User: How can a small protein hold a surface made mostly of loops, where exposed aromatic rings and prolines lie among charged side chains? The target is an AMMECR1 domain-containing protein from bacteria.

Target sequence: MIEAEDQRRLLALARRALEARGRRHPPPEPARGGALDTPSNAFVTIHNQGELRGCLGRLDTEAPLGDTIAQLAASVSDSDPRFFPVSLRELARIDIEISVLTPEREIQSIEEIELGRHGVIVERGVSKGLLLPQVATEQRWDRHAFVSHACLKAWLPHDAWRHGARLFVFEAQVFGEIAFAGKTTPAASS

Starting 85-residue minibinder: MKVLEILKEVYKLEPDENEEYKKLVAKGLEQLKEYIEDREEDEEEDEEDDEEELKRYMKRFLRFLIKNFGGEGIEKVAELLKELQ

Here is the predicted structure of the unmutated complex.
Amino acid sequence: MIEAEDQRRLLALARRALEARGRRHPPPEPARGGALDTPSNAFVTIHNQGELRGCLGRLDTEAPLGDTIAQLAASVSDSDPRFFPVSLRELARIDIEISVLTPEREIQSIEEIELGRHGVIVERGVSKGLLLPQVATEQRWDRHAFVSHACLKAWLPHDAWRHGARLFVFEAQVFGEIAFAGKTTPAASS
Amino acid sequence: MKVLEILKEVYKLEPDENEEYKKLVAKGLEQLKEYIEDREEDEEEDEEDDEEELKRYMKRFLRFLIKNFGGEGIEKVAELLKELQ
Repeated sequence: MIEAEDQRRLLALARRALEARGRRHPPPEPARGGALDTPSNAFVTIHNQGELRGCLGRLDTEAPLGDTIAQLAASVSDSDPRFFPVSLRELARIDIEISVLTPEREIQSIEEIELGRHGVIVERGVSKGLLLPQVATEQRWDRHAFVSHACLKAWLPHDAWRHGARLFVFEAQVFGEIAFAGKTTPAASS
Repeated sequence: MKVLEILKEVYKLEPDENEEYKKLVAKGLEQLKEYIEDREEDEEEDEEDDEEELKRYMKRFLRFLIKNFGGEGIEKVAELLKELQ
């Protein structure tokens, strides 16, 4: 669990990186200390007045979380192929959300998956698929459906989890510039 | 300016009457318009470099549309992508 002080530091760093990119200035110096020094899988999401405006993630990185967040925040405004670049004027309407994933843990059976709490990763060879925890809840999937869709996202057969694929679970801690007092924001497959 | 006209043509296409396609392209039009307006207020920008940057983003966006949508209308998107050479 990332403490509130480090959450504020990560959000402030992300905002500075996003603003610097919009002004075409050099990125800010990465922040250090506490949770910012530990590698973690992460996503940076931006919204414009509640509408998804961009989302980028980094997985399997050895970079400190502070470095990862700064890089993602700098890139999210112009590197998500679903969206055109965020203009400098638009930045005033953008709010930033950070998702930090726990280290993945390998599991041996889908019965170990807690829907709504766990995200899943399916991996076979070089093929890898990831679904965030809220996806199962939003789609009202059971464990079988959740894992099967993770397989499809990895470009694997829907039943690959029974045929040599490795399964992992993780949790996500989500925090943003708009306060989310005690709730996890449900996001359809970002 | 030419990039905007191409995106307006893409907006008129509805491959297989796909609502997600329509919403995505409509958002793209709004985003591009705002980007152009913000660029016009920037006294230090090089217009030729801005146009090339917009072409790169447009190519990326059109490739995304082609990859994720199908139908007769998407073949026209592919033709428009080739014109951006």

Reply: It has to shield nonpolar surface from water while leaving nearby charges paired or solvated. Every structure and binding effect discussed here is computed, and none is measured.

User: How does the Y35->F variant compare with the starting design in affinity?

Reply: It is predicted to fall far short. Binder Y35, in helix 2, lies against target P85 and S87 and hydrogen-bonds to target R24. Phenylalanine keeps the ring but lacks the hydroxyl, and the variant has no reliably modelled binding position. That suggests the polar tip matters in this partly charged setting. The starting design stays.

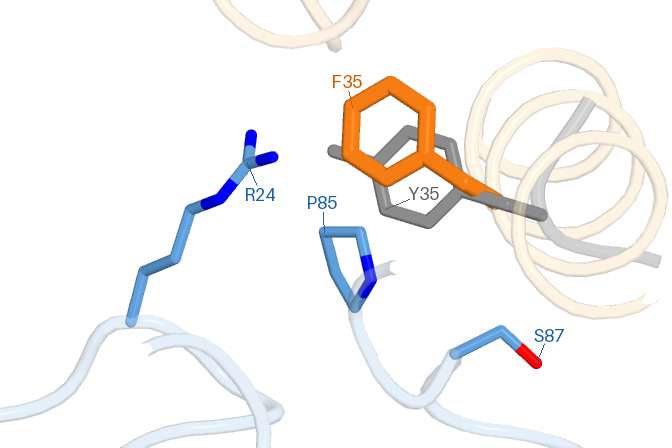
Y35->F, overlaid on the earlier pose, near target R24, P85 and S87, with the old side chain gray, the new one orange and target residues blue. Here and below, any dashes link polar atoms that lie close in one sampled model; some don't hold up in repeat predictions, and the text doesn't count them.

User: Is K67->R deleterious to binding?

Reply: No, it is predicted to be advantageous. Binder K67, in helix 3, has no lasting target contact, whereas arginine rests against target W155. Its flat, charged guanidinium group suits an aromatic face, which may explain the gain. Binder D38 also gains packing against target R89. This variant becomes the current lead.

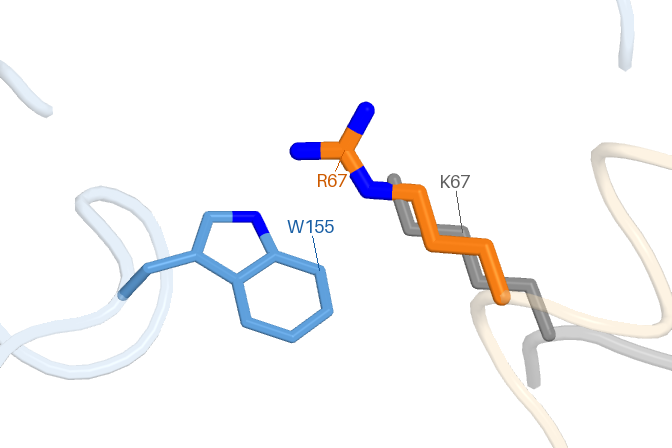
K67->R beside target W155.

User: Should I prioritize R39->Q/E41->D when choosing which binders to make?

Reply: No, deprioritize it; predicted binding falls sharply. In helix 2, binder R39 sits near the like-charged target R24, and binder E41 forms a salt bridge with target R89. Glutamine would remove a repulsion, but the shorter aspartate may not reach R89. No dependable complex emerges, and neither substitution can be blamed separately.

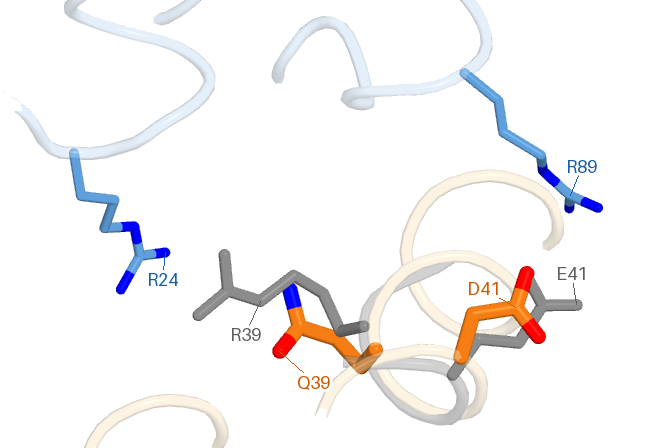
R39->Q/E41->D, overlaid on the earlier pose, with target R24 and R89.

User: Consider F61->I/F64->E. Does it raise, lower or preserve binding?

Reply: It lowers predicted binding greatly. Both binder rings project from helix 3, F61 against target R82 and F84, and F64 against target P81 and R82. The variant's placement is uncertain, but a smaller branched side chain and a carboxylate probably cannot replace these broad nonpolar faces. Their individual shares of the loss are unknown.

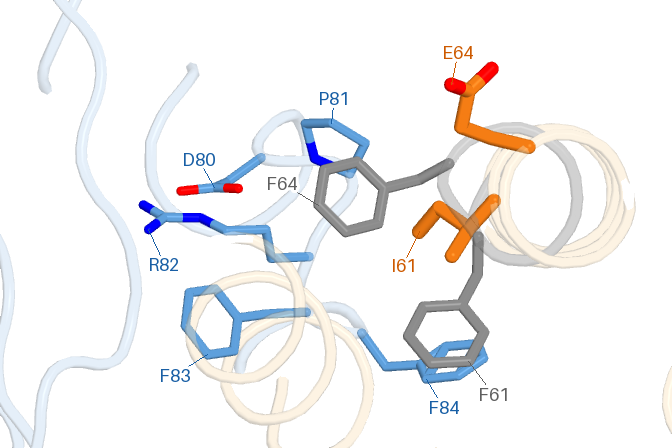
F61->I/F64->E, overlaid on the earlier pose, along target D80, P81, R82, F83 and F84.

User: Could E41->Q/R60->Y cost the binder some of its grip?

Reply: Yes, the predicted grip loosens severely, leaving no trustworthy docking. In the current lead, binder R60 in helix 3 hydrogen-bonds to the backbone of target D78 and lies along S79 and P81. Tyrosine has a different reach and no charge, while glutamine at 41 cannot keep the salt bridge to target R89. Either could be responsible.

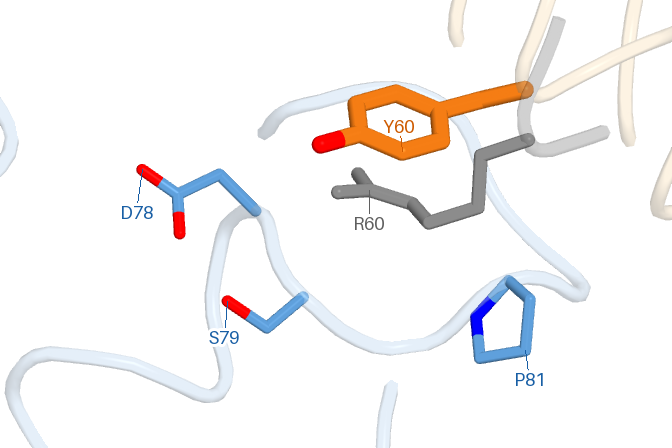
R60->Y, overlaid on the earlier pose, with target D78, S79 and P81.

User: How does R60->L compare with the current lead?

Reply: It falls far below it in predicted affinity, with no settled binding arrangement. Leucine offers nonpolar surface, but its side chain cannot donate a hydrogen bond to the backbone of target D78. Binder position 60 therefore seems to need arginine's long reach and polar end, which would also fit the tyrosine result.

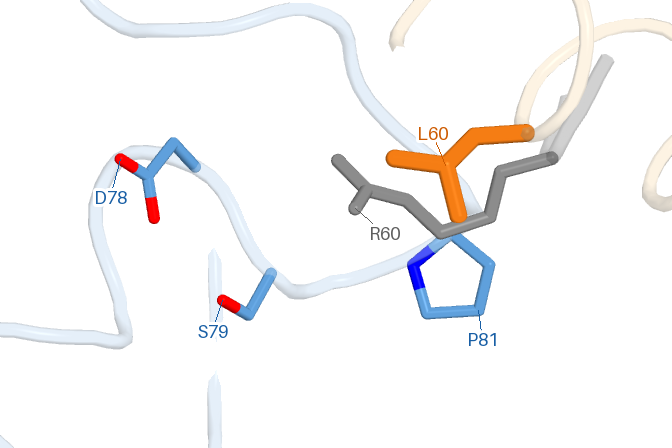
R60->L, overlaid on the earlier pose, with target D78, S79 and P81.

User: Is E37->L/Y57->K harmful to binding?

Reply: Yes, it is predicted to be very harmful. Binder E37, in helix 2, pairs with target R89, and binder Y57, in helix 3, packs against target D78, F84 and P85. The variant gives up an acid and trades a ring for a flexible, charged chain. Both losses could matter, but its modelled position is too uncertain to show what replaces those contacts.

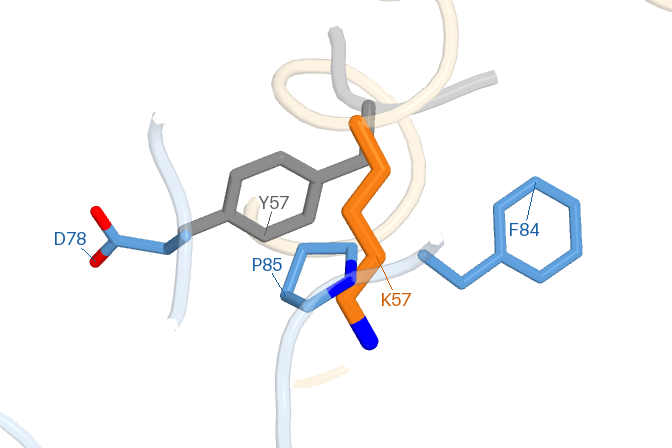
Y57->K with target D78, F84 and P85.

User: Does L7->M deserve priority?

Reply: No; computed binding drops steeply. Binder L7 reaches from helix 1 to target F84, and with methionine the complex cannot be modelled convincingly. Both side chains are hydrophobic, so shape may be the issue: branched leucine could support the pocket around F84 better than a flexible, unbranched chain. The contacts alone do not explain so large an effect.

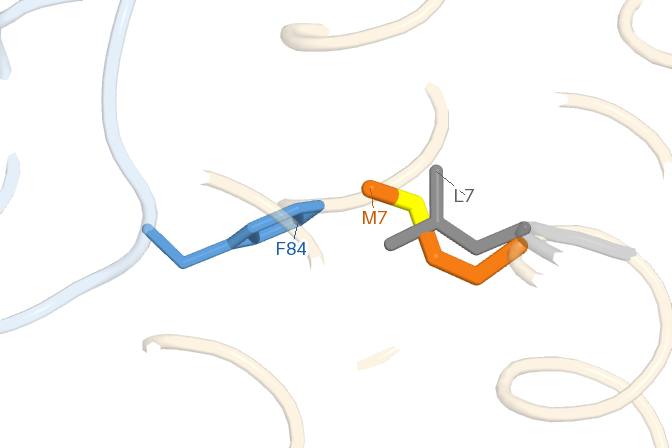
L7->M, overlaid on the earlier pose, beside target F84.

User: Consider Y57->H. Which way does binding move?

Reply: It is predicted to rise. Histidine touches the same target residues as tyrosine, D78, F84 and P85, and binder E34 gains packing against target S87. A smaller polar ring may fit better between an acid and nonpolar neighbors, although the nearly unchanged contacts leave the reason open. Y57->H joins K67->R in the current lead.

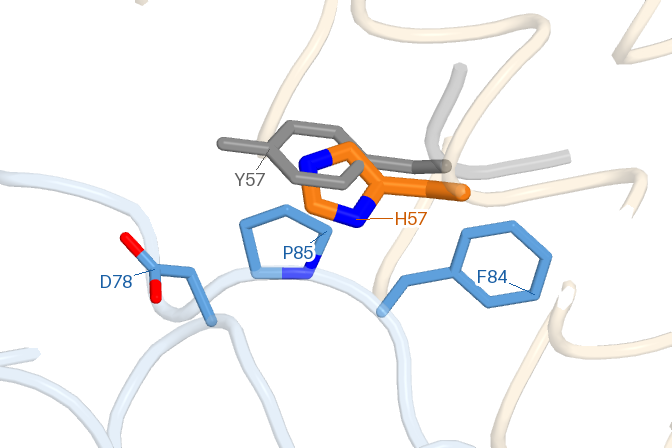
Y57->H with target D78, F84 and P85.

User: Could L7->M/E9->K weaken the hold on the target?

Reply: Yes, the predicted hold is much weaker, and no credible bound arrangement appears. Binder E9, in helix 1, has no regular target contact, while L7 touches target F84. Since L7->M alone was already very damaging, it is the likelier cause, and the charge reversal at 9 does not rescue it.

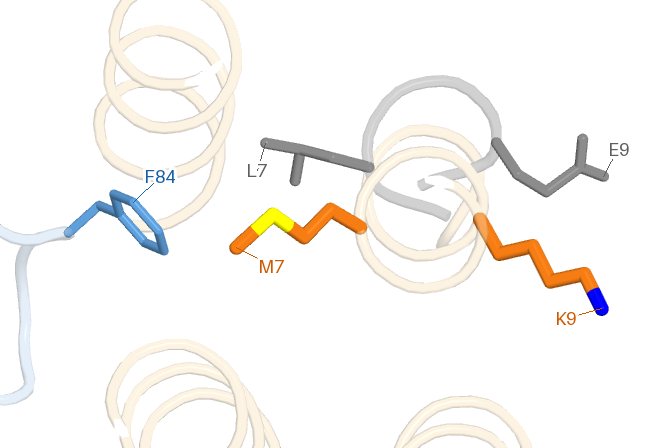
L7->M/E9->K with target F84.

User: How does M58->A measure up against the current lead?

Reply: It falls short in predicted affinity. Binder M58, in helix 3, packs against target F84. Alanine still touches that ring, but a lone methyl group presumably covers less of it, so keeping a contact need not mean keeping its value. Binder E34 also loses its packing against target S87.

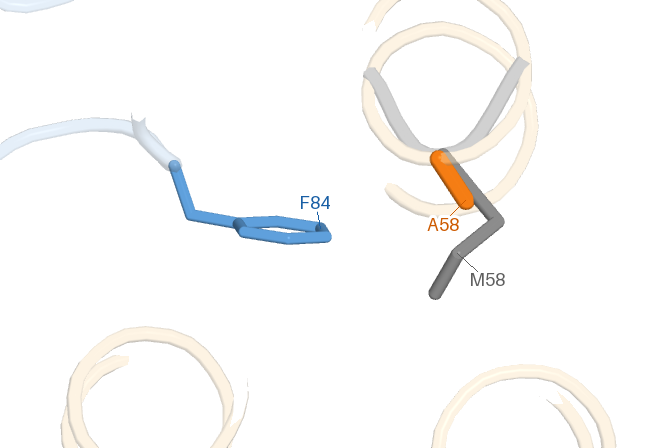
M58->A beside target F84.

User: Is E17->A/D50->L deleterious?

Reply: No, it is predicted to help. Binder E17 lies in a loop with no persistent target contact, and binder D50, in helix 3, only grazes target R24. Neither replacement engages the target consistently, so contacts do not explain the gain. Leucine favors a helix more than aspartate does and might steady the binder, but neither substitution is tested alone. Both enter the current lead.

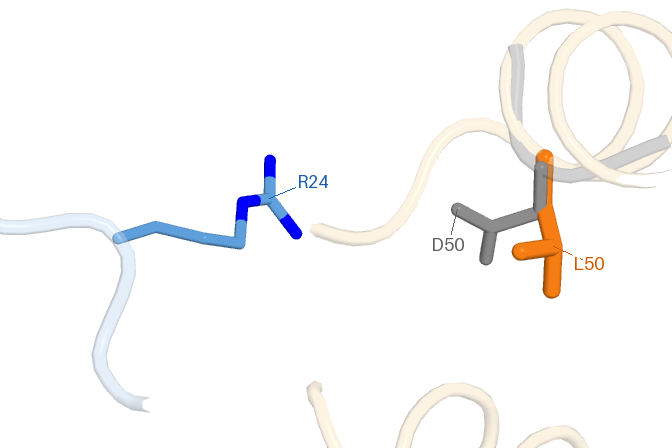
D50->L with target R24.

User: Should I prioritize N18->S/E72->K?

Reply: There is no particular reason to; predicted binding is about the same. Binder positions 18, in a loop, and 72, in helix 4, stay clear of the target before and after. A salt bridge appears between binder E34 and target R89 without an evident benefit. The current lead stays.

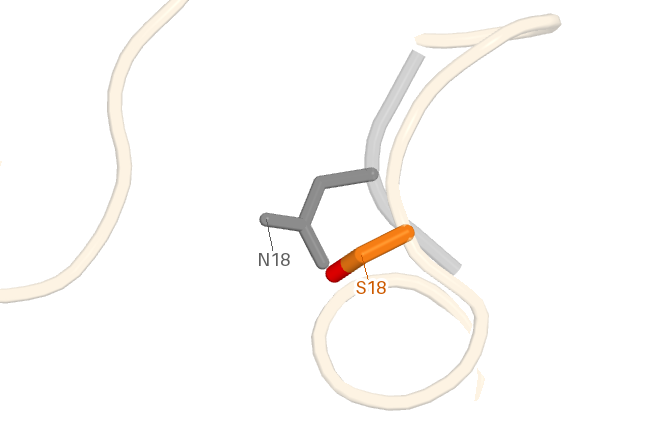
N18->S, with no target residue close enough to be drawn.

User: Consider D42->E/Q85->N. Does it raise, lower or preserve binding?

Reply: It preserves predicted binding, more or less. Binder position 42 is in a loop and 85 is at the chain's end, and neither keeps up a target contact in either form. Each substitution changes length while retaining the chemical group, which probably matters little here. Neither is carried forward.

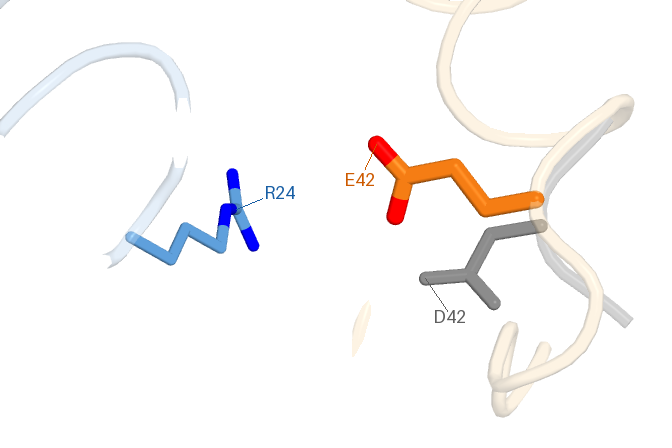
D42->E with target R24.

User: Could D42->E/N68->K cost any grip?

Reply: No, the predicted grip stays roughly as before. Here binder E42 forms a salt bridge with target R24, which D42 does not, while position 68 in helix 3 remains out of contact. That bridge is absent from the other E42 variant, so it may be too fleeting to help. The current lead is unchanged.

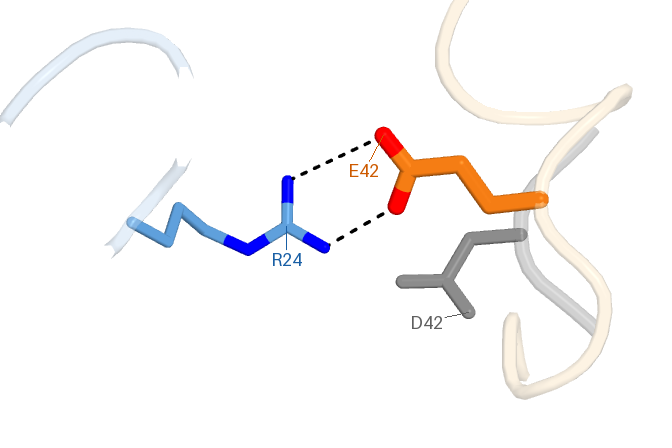
D42->E with target R24.

User: How does G28->M/H57->D compare with the current lead?

Reply: It is predicted to bind far more weakly. Binder G28, in helix 2, just brushes target F84, whereas methionine presses on F83 and F84. Aspartate at 57 keeps F84 and P85 but loses target D78, possibly through charge repulsion. Binder L54 gains contact with F84, but L7 and F61 lose theirs, and binder D38 loses its hydrogen bond to the backbone of target R89. Methionine may be crowding the pocket, though the two effects cannot be separated.

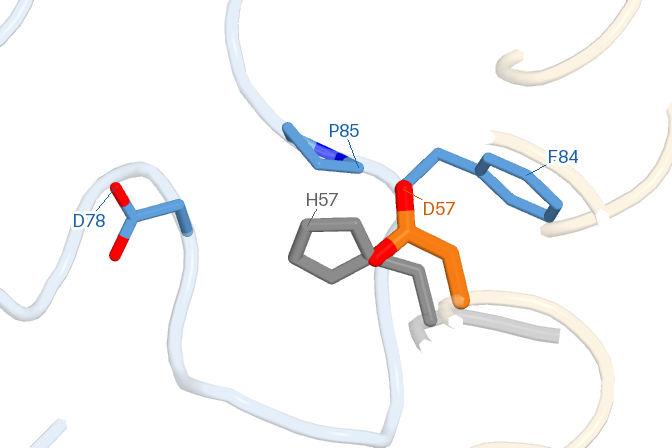
H57->D with target D78, F84 and P85.

User: Which design is best overall?

Reply: The one carrying E17->A/D50->L/Y57->H/K67->R, which is predicted to bind far better than the start and has a confidently modelled interface.

Final sequence: MKVLEILKEVYKLEPDANEEYKKLVAKGLEQLKEYIEDREEDEEEDEEDLEEELKRHMKRFLRFLIRNFGGEGIEKVAELLKELQ

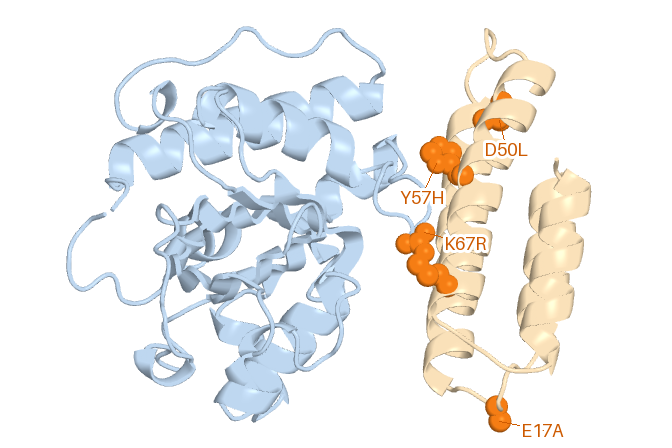
The whole final complex, with the target pale blue, the binder pale orange and the side chains that differ from the start as orange spheres.

User: What does this target want from a binder?

Reply: The predictions favor a closely fitted nonpolar pocket around target F84, lined by binder L7, L32, H57, M58 and F61, with Q31 hydrogen-bonding to its backbone. They favor leucine at 7, more bulk than alanine at 58 and, tentatively, a small polar ring at 57 and little bulk at 28. Aromatic F61 and F64 cover target P81 and R82.

Around that center, they favor arginine at 60 for the backbone of target D78 and at 67 for target W155. Tyrosine is preferred at 35, although its hydrogen bond to R24 is absent from the final model, leaving the hydroxyl's role uncertain. Binder acids meet target arginines: D38 and E41 pair with R89, E34 with R93, and E45 with R24. Binder K27 pairs with target E51.

The predictions argue against methionine at 7, phenylalanine at 35, alanine at 58 and leucine at 60. From paired substitutions only, they also discourage lysine or aspartate at 57, shortening or neutralizing E41, replacing E37, and removing the rings at 61 and 64. Extra salt bridges at the edge bring no clear predicted gain.